How does one small binder grip a surface that is charged in one place and greasy in the next? This site on a plasmid stabilization protein from Pseudidiomarina combines a polar helix, strands bearing hydrophobic side chains, and a loop rich in prolines and aromatic rings. The binder is a nanobody with three variable loops, CDR1 to CDR3. All structures and outcomes here are computed, and none is measured.

Target sequence: MIFWEMDALQDRFEFYRFIHAENPIAAERADVHLVKAIQRLEQFPELGVKRPDLPGRFLVIPSLSLTVLYTHELKEAVTTVYILRAWHEKRHYPPPFKQPSANS

Starting nanobody: ELQLVESGGGLVQAGGSLTVSCAASGFTLAIHFMGWSRQAPGKERELVAYITILGKTKYEDTVKGRFTISRDNAKNTLYLQMNSLKPEDTAMYYCARRQSGRYELAYWGQGTQVTVSG

Computed backbone of the complex, before any changes:
């Protein structure tokens, strides 16, 4: 079972909206690709890389330039996957440290 | 309720060190992009350091090598260790969280004053 936490749903929506502004068809295809990649975690919940200093596991989806943070549990033979975040590495950086007095 | 509470500010002499803290509640700090900004009187708030979800750190040029951002996930707390302080570092310091999918930073705390004399 796949459960999307609120922050992950917001991330997914912002990712979709970002692409949709330029290409609505590409946005739909990217979301379908994301969902398919996430669905594999039900069968292979340890597919992502575990990092000892961070919560959960990270799955990189290179074709989308997305990184997915998730946790999973096995309870009574049912695997549940919790999607915590799904972000585009380069587009989630903050603005430059200094802004000119005009827009950058 | 989402809260950010900054603390640890104070008066320090030039060349001194100080660590400021930001306690987060209502969300898990470790899964968010976090940063420190400062605002001197009559100036705009400026981002001086940030830490990514994966723990990568970046610094504004004038603080690079002197300031260290870190987080303690067990305490849900963000830190800024400030060394070799200068009078120019005098400001109100705020922690910030990035809004999902945007460059925009959110500020919910009152800040903590750092004053560098001499």
């Amino acid at each position: 079972m796949i459960f999307w936490e609120m922050d992950a749903l917001q991330d997914r929506f912002e990712f979709y909206r970002f692409i949709h502004a330029e290409n609505p068809i590409a946005a739909e295809r990217a979301d379908v690709h994301l969902v398919k990649a996430i669905q594999r975690l039900e069968q292979f919940p340890e597919l992502g890389v575990k990092r000892p200093d961070l919560p959960g596991r990270f799955l990189v989806i290179p074709s989308l330039s997305l990184t997915v943070l998730y946790t999973h549990e096995l309870k009574e033979a049912v695997t549940t996957v919790y999607i915590l975040r799904a972000w585009h590495e380069k587009r989630h950086y903050p603005p430059p440290f200094k802004q000119p007095s005009a827009n950058s | 309720e989402l809260q950010l509470v900054e603390s640890g500010g104070g008066l320090v002499q030039a060349g001194g060190s100080l660590t400021v803290s930001c306690a987060a509640s209502g969300f898990t700090l470790a899964i968010h992009f976090m940063g420190w900004s400062r605002q001197a009187p009559g100036k705009e708030r400026e981002l001086v350091a940030y830490i990514t979800i994966l723990g990568k750190t970046k610094y504004e040029d004038t603080v690079k090598g002197r300031f260290t951002i870190s987080r303690d996930n067990a305490k849900n707390t963000l830190y800024l260790q400030m060394n070799s302080l200068k009078p120019e570092d005098t400001a109100m310091y705020y922690c910030a969280r990035r809004q999902s999918g945007r460059y925009e930073l959110a500020y919910w705390g009152q800040g903590t004053q750092v004053t560098v004399s001499g």

Numbering runs sequentially along each chain and follows no antibody scheme. Each step mutates the reference, meaning the best nanobody so far, and is judged against it. Residues belong to the binder unless marked as the target's.

Problem: What does His32→Asp in CDR1 do to the starting design?

Solution: Predicted binding is greatly reduced. His32 hydrogen-bonds to target Asp7 and Arg85, whereas the mutant has no reliable placement. Repulsion from target Asp7 could contribute, as could losing the histidine ring itself.

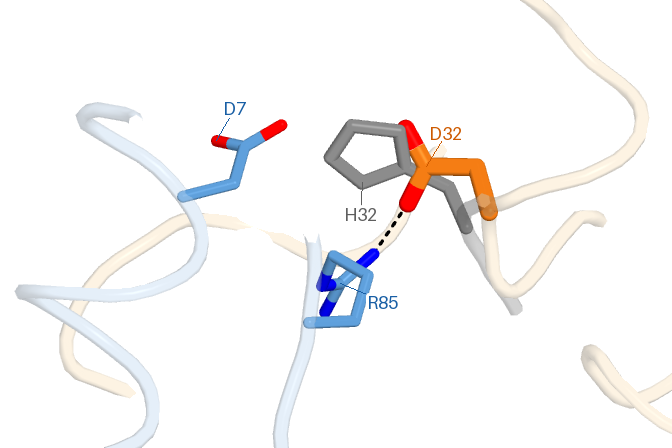
His32→Asp beside target Asp7 and Arg85, with the old side chain gray, the new one orange and target residues blue. The close-ups each come from a single predicted structure, whose polar contacts are dashed; the text counts only contacts that most of the models share.

Problem: How does Thr52→Asn in CDR2 fare?

Solution: It is computed to be favorable and becomes the reference. Threonine only grazes target Tyr93, while asparagine packs against it, perhaps because its amide reaches farther. Lys58 also gains contact with that ring, Phe33 moves from target Pro94 to target Trp87, and His32 loses its hydrogen bonds.

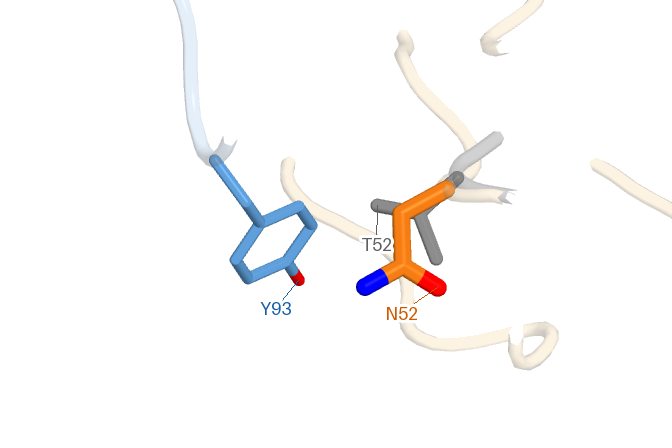
Thr52→Asn beside target Tyr93.

Problem: What follows from Thr57→Ile in CDR2?

Solution: Predicted binding falls sharply. The backbone of Thr57 hydrogen-bonds to target Tyr93, and with isoleucine no convincing complex forms. Isoleucine has the same backbone groups, so its larger, nonpolar side chain may act indirectly by disturbing the local conformation.

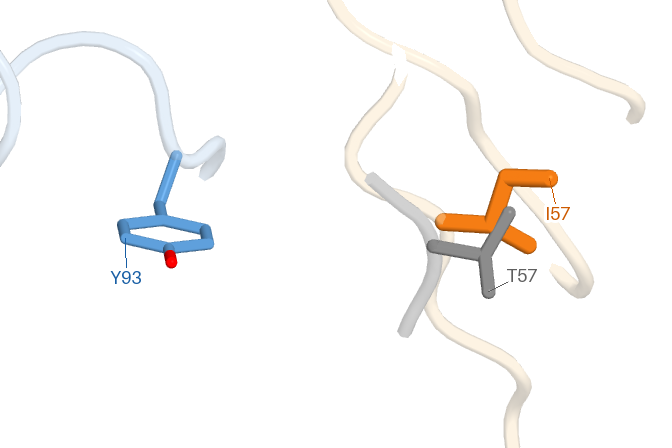
Thr57→Ile near target Tyr93.

Problem: What happens when His32→Gln/Ile53→Phe/Lys56→Tyr alters CDR1 and CDR2 together?

Solution: The step is computed to be strongly unfavorable. In the reference, His32 skims target Asp7 and Arg85, Ile53 rests on target Arg85 and Trp87, and Lys56 lies against target Tyr93. The mutant cannot be placed with confidence. Phenylalanine might crowd the strand surface, but no single mutation can be blamed.

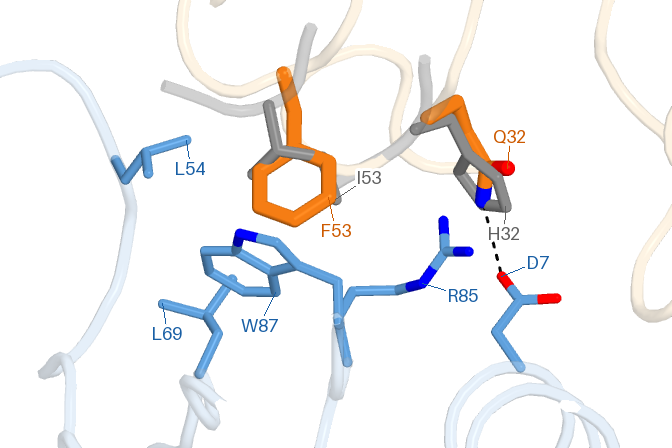
Ile53→Phe and His32→Gln with target Asp7, Leu54, Leu69, Arg85 and Trp87.

Problem: How does Tyr50→Trp/Tyr103→Gly/Leu105→Tyr, spanning CDR2 and CDR3, compare?

Solution: Predicted binding is improved, and all three mutations are carried forward. Tyr50 hydrogen-bonds to the backbone of target His92 and touches target Tyr93, Pro94 and Pro95. The broader Trp50 gives up that bond and covers target His92, Tyr93 and Pro94. Gly103 surrenders tyrosine's contacts with target Arg91, Pro95 and Pro96, but Tyr105 meets that same Pro95, where Leu105 only brushed target Gln99.

Arg98 trades a hydrogen bond to the target His92 backbone for a salt bridge with target Glu14, and the Gly101 backbone now bonds to target Glu14 and Arg17. Aromatic faces suit proline rings, and glycine may let CDR3 settle against the helix, though the gain belongs to the set.

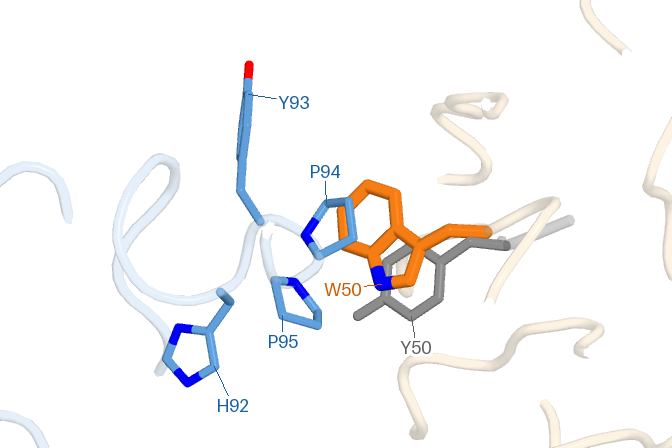
Tyr50→Trp with target His92, Tyr93, Pro94 and Pro95.

Problem: What is the effect of His32→Tyr/Trp50→Tyr/Ile53→Ala across CDR1 and CDR2?

Solution: Predicted binding is much reduced, with no dependable pose. His32 has only marginal contacts, but Trp50 covers target His92 to Pro94 and Ile53 meets target Arg85 and Trp87. Shrinking both plausibly removes packing, although enlarging residue 32 may also matter.

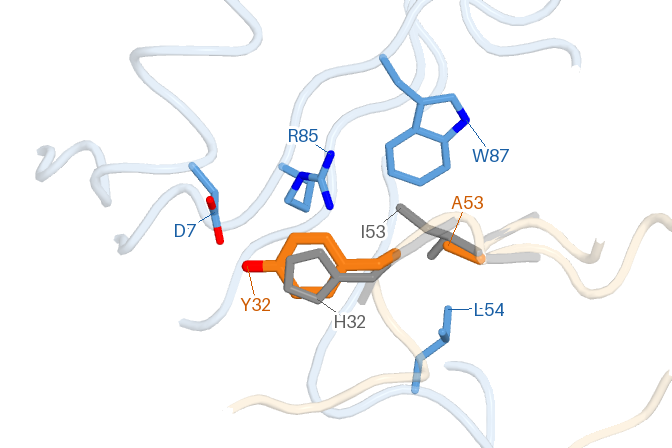
Ile53→Ala and His32→Tyr laid onto the earlier pose, with target Asp7, Leu54, Arg85 and Trp87.

Problem: And Ala30→Val/His32→Gln/Trp50→Ile, in the same loops?

Solution: This combination is computed to be highly unfavorable. Val30 firms up a faint contact with target Pro55, Gln32 hydrogen-bonds to target Asp7 and Arg85, and Phe33 and Asn52 gain contacts too. However, Ile50 exchanges target His92 for target Phe97, and Ser100 loses its hold on target Asp7. Those losses may outweigh the gains, but the contacts do not settle the cause.

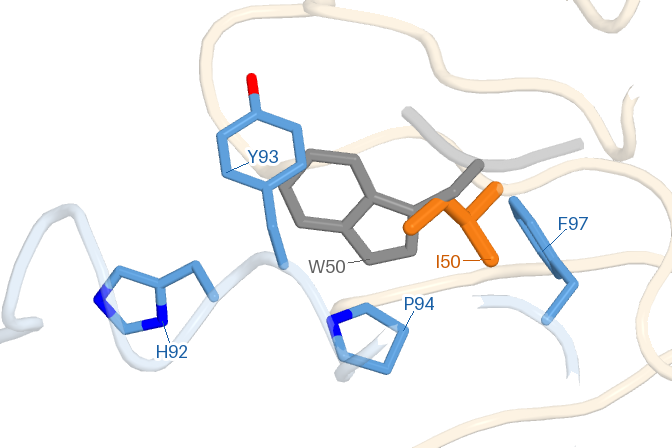
Trp50→Ile with target His92, Tyr93, Pro94 and Phe97.

Problem: Where does His32→Tyr/Phe33→Arg/Lys56→Ser, in CDR1 and CDR2, lead?

Solution: Predicted binding drops steeply, and the pose becomes uncertain. Besides replacing the lightly engaged His32, the step puts a charge where Phe33 packs against target Trp87 and His92. Serine also cannot reproduce the salt bridge from Lys56 to target Glu89, and may fall short of target Tyr93. Any of these changes could contribute.

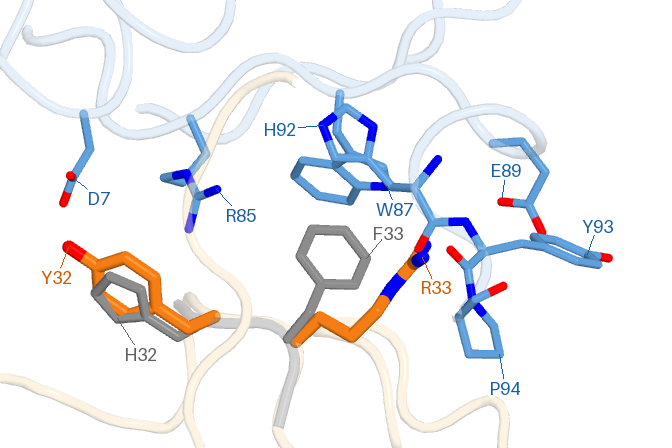
Phe33→Arg and His32→Tyr laid onto the earlier pose, with target residues including Asp7, Arg85, Trp87 and His92.

Problem: What does Trp50→Tyr in CDR2 do alone?

Solution: It is computed to be very unfavorable. Without tryptophan over target His92, Tyr93 and Pro94, no trustworthy pose emerges. Tyrosine serves here in earlier references, which suggests that the larger ring becomes important once CDR3 carries Gly103 and Tyr105.

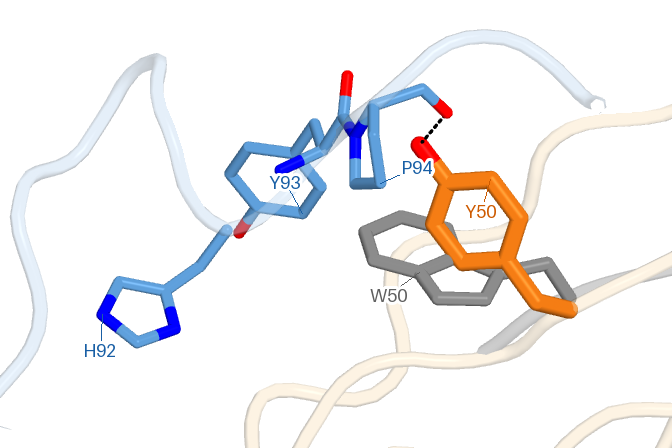
Trp50→Tyr beside target His92, Tyr93 and Pro94.

Problem: How does the design respond to Arg102→Trp in CDR3?

Solution: Predicted binding is greatly reduced. Arginine hardly reaches target Glu14 and Arg17, while tryptophan presses against target Glu14, Phe15, Phe18 and Arg91. The pose shifts, and despite new contacts for Arg98 and Ser100, the Arg98 salt bridge breaks, Trp50 leaves target His92, and framework Glu60 leaves target Phe97. Local packing seems to come at the expense of the wider interface.

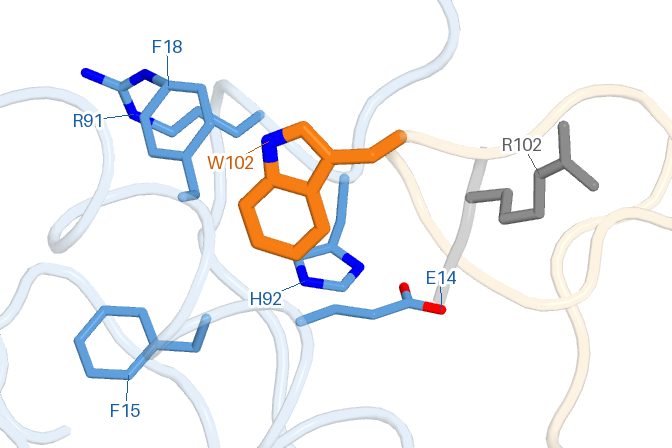
Arg102→Trp, with the old binder laid onto the new pose, near target Glu14, Phe15, Phe18, Arg91 and His92.

Problem: What about Gly101→His, next door in CDR3?

Solution: The mutation is computed to be strongly unfavorable and leaves the placement unresolved. Gly101 bonds through its backbone to target Glu14 and Arg17. That close approach to the helix probably leaves little room for a ring, or needs glycine's unusual backbone freedom.

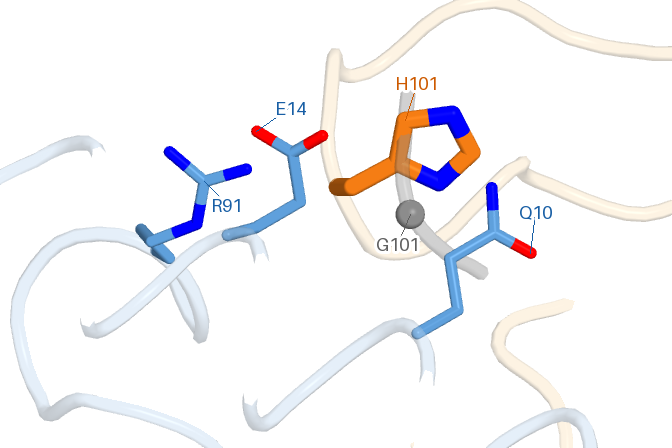
Gly101→His with target Gln10, Glu14 and Arg91.

Problem: What comes of His32→Gln/Leu54→Ile/Lys56→Arg in CDR1 and CDR2?

Solution: Predicted binding is reduced by a wide margin, and no clear pose remains. Binder Leu54 packs against target Phe58 and Trp87, and Lys56 engages target Glu89 and Tyr93. Their replacements keep hydrophobicity and charge but alter shape. That may matter, though losing His32 could equally be responsible.

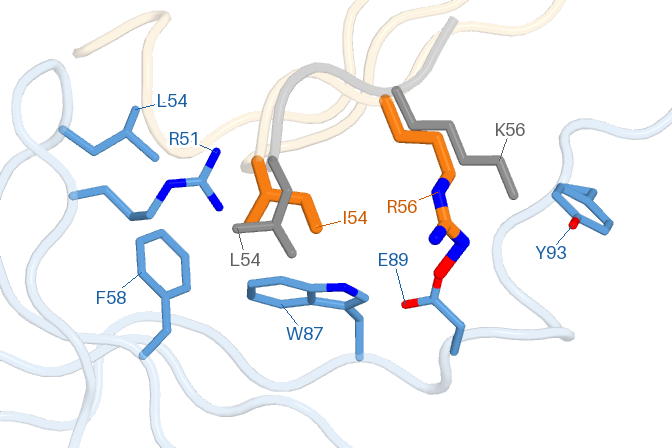
Leu54→Ile and Lys56→Arg with target residues including Phe58, Trp87, Glu89 and Tyr93.

Problem: How does Arg102→Ser in CDR3 turn out?

Solution: Predicted binding is improved, making this the reference. Arginine's glancing contacts with target Glu14 and Arg17 give way to no persistent contact, so contacts do not explain the gain. A small, neutral residue may simply interfere less with its neighbors' approach to the helix.

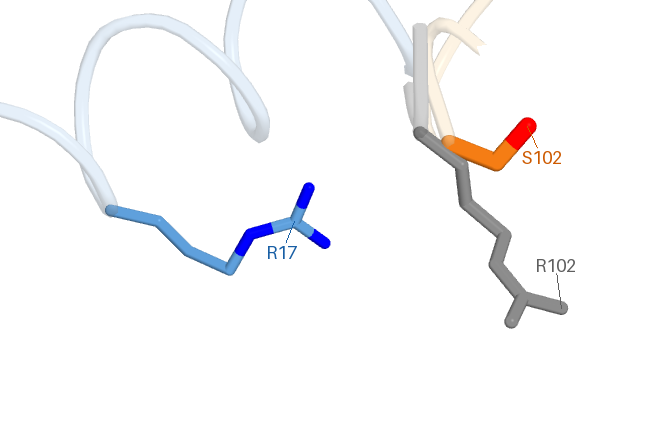
Arg102→Ser near target Arg17.

Problem: What does Arg98→Gln/Gly101→Lys/Tyr105→Ser do within CDR3?

Solution: It is computed to be highly unfavorable, yielding no credible complex. Arg98 pairs with target Glu14 and holds target His92, and neutral glutamine cannot keep the salt bridge. Lysine adds bulk where Gly101 meets the helix, and serine removes the ring lying on target Pro95. Their separate costs are unknown.

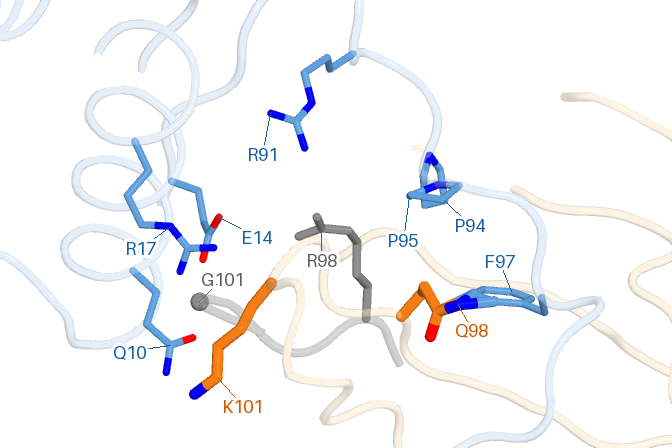
Arg98→Gln and Gly101→Lys with target residues including Gln10, Glu14, Arg17 and Arg91.

Problem: What is the result of His32→Ala in CDR1?

Solution: Predicted binding is severely reduced, with no reliable pose. The faint contacts of His32 with target Asp7 and Arg85 do not account for this. Since aspartate also fares badly, as does every combination containing glutamine or tyrosine here, histidine may help shape the loop.

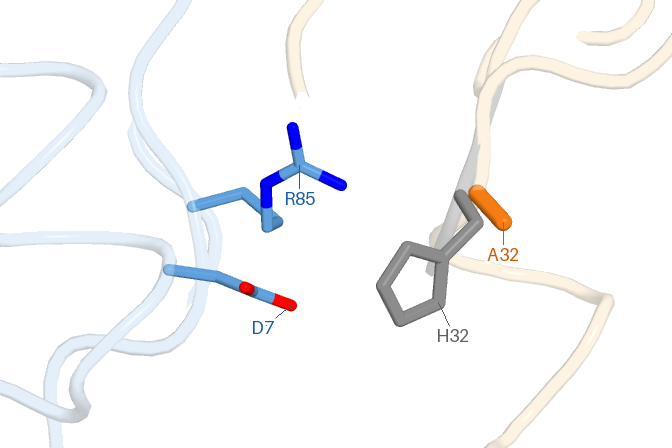
His32→Ala beside target Asp7 and Arg85.

Problem: How does Leu29→Ile/Phe33→Arg/Arg98→Gly, in CDR1 and CDR3, fare?

Solution: The step is computed to be very unfavorable, and the binder's position is left in doubt. Leu29 has no lasting target contact, but Phe33 packs against target Trp87 and His92, and Arg98 engages target Glu14 and His92. Losing both partners of that histidine is a plausible cause, though neither mutation is tested alone.

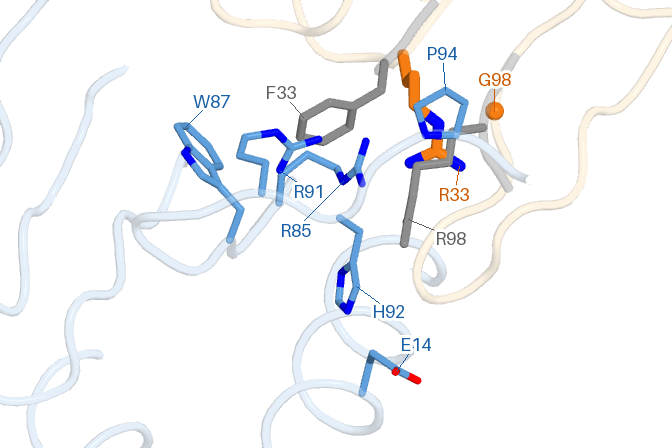
Phe33→Arg and Arg98→Gly with target residues including Glu14, Trp87 and His92.

The best design carries Tyr50→Trp/Thr52→Asn/Arg102→Ser/Tyr103→Gly/Leu105→Tyr. Its predicted binding is greatly improved over the start, and its interface is modelled with confidence.

Final nanobody: ELQLVESGGGLVQAGGSLTVSCAASGFTLAIHFMGWSRQAPGKERELVAWINILGKTKYEDTVKGRFTISRDNAKNTLYLQMNSLKPEDTAMYYCARRQSGSGEYAYWGQGTQVTVSG

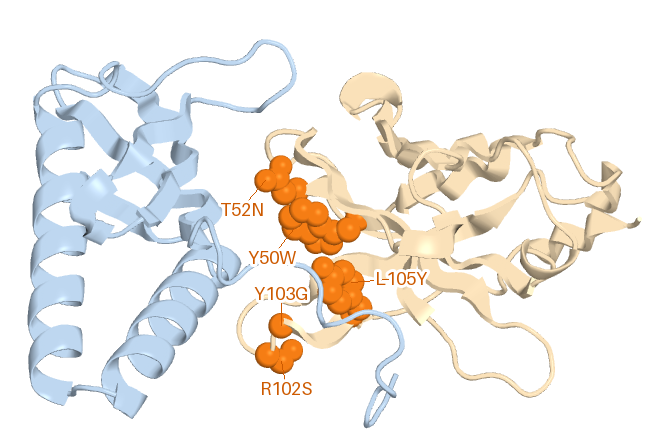
The final complex, with the target pale blue, the binder pale orange and side chains that differ from the start as orange spheres.

The predictions favor broad packing along the target's proline-rich loop. Aromatic Trp50 covers target Tyr93 and Pro94 alongside Lys58, Tyr105 meets target Pro95, and framework Leu47 and Glu60 reach target Phe97. Asparagine is preferred to threonine at position 52. Around the strands they favor hydrophobic side chains, with Ile31 against target Pro55 and Leu69, and Phe33, Ile53 and Leu54 surrounding target Trp87. At the helix they favor polar partners: positive Arg98 for target Glu14, Ser100 for target Asp7, and the Gly101 backbone for target Glu14 and Arg17, followed by small residues at 102 and 103.

They disfavor replacing His32, putting isoleucine at 57, shrinking Trp50 in this background, and adding large rings at 101 or 102. In these models, new contacts do not guarantee a better design, and a residue that scarcely touches the target can still be costly to change.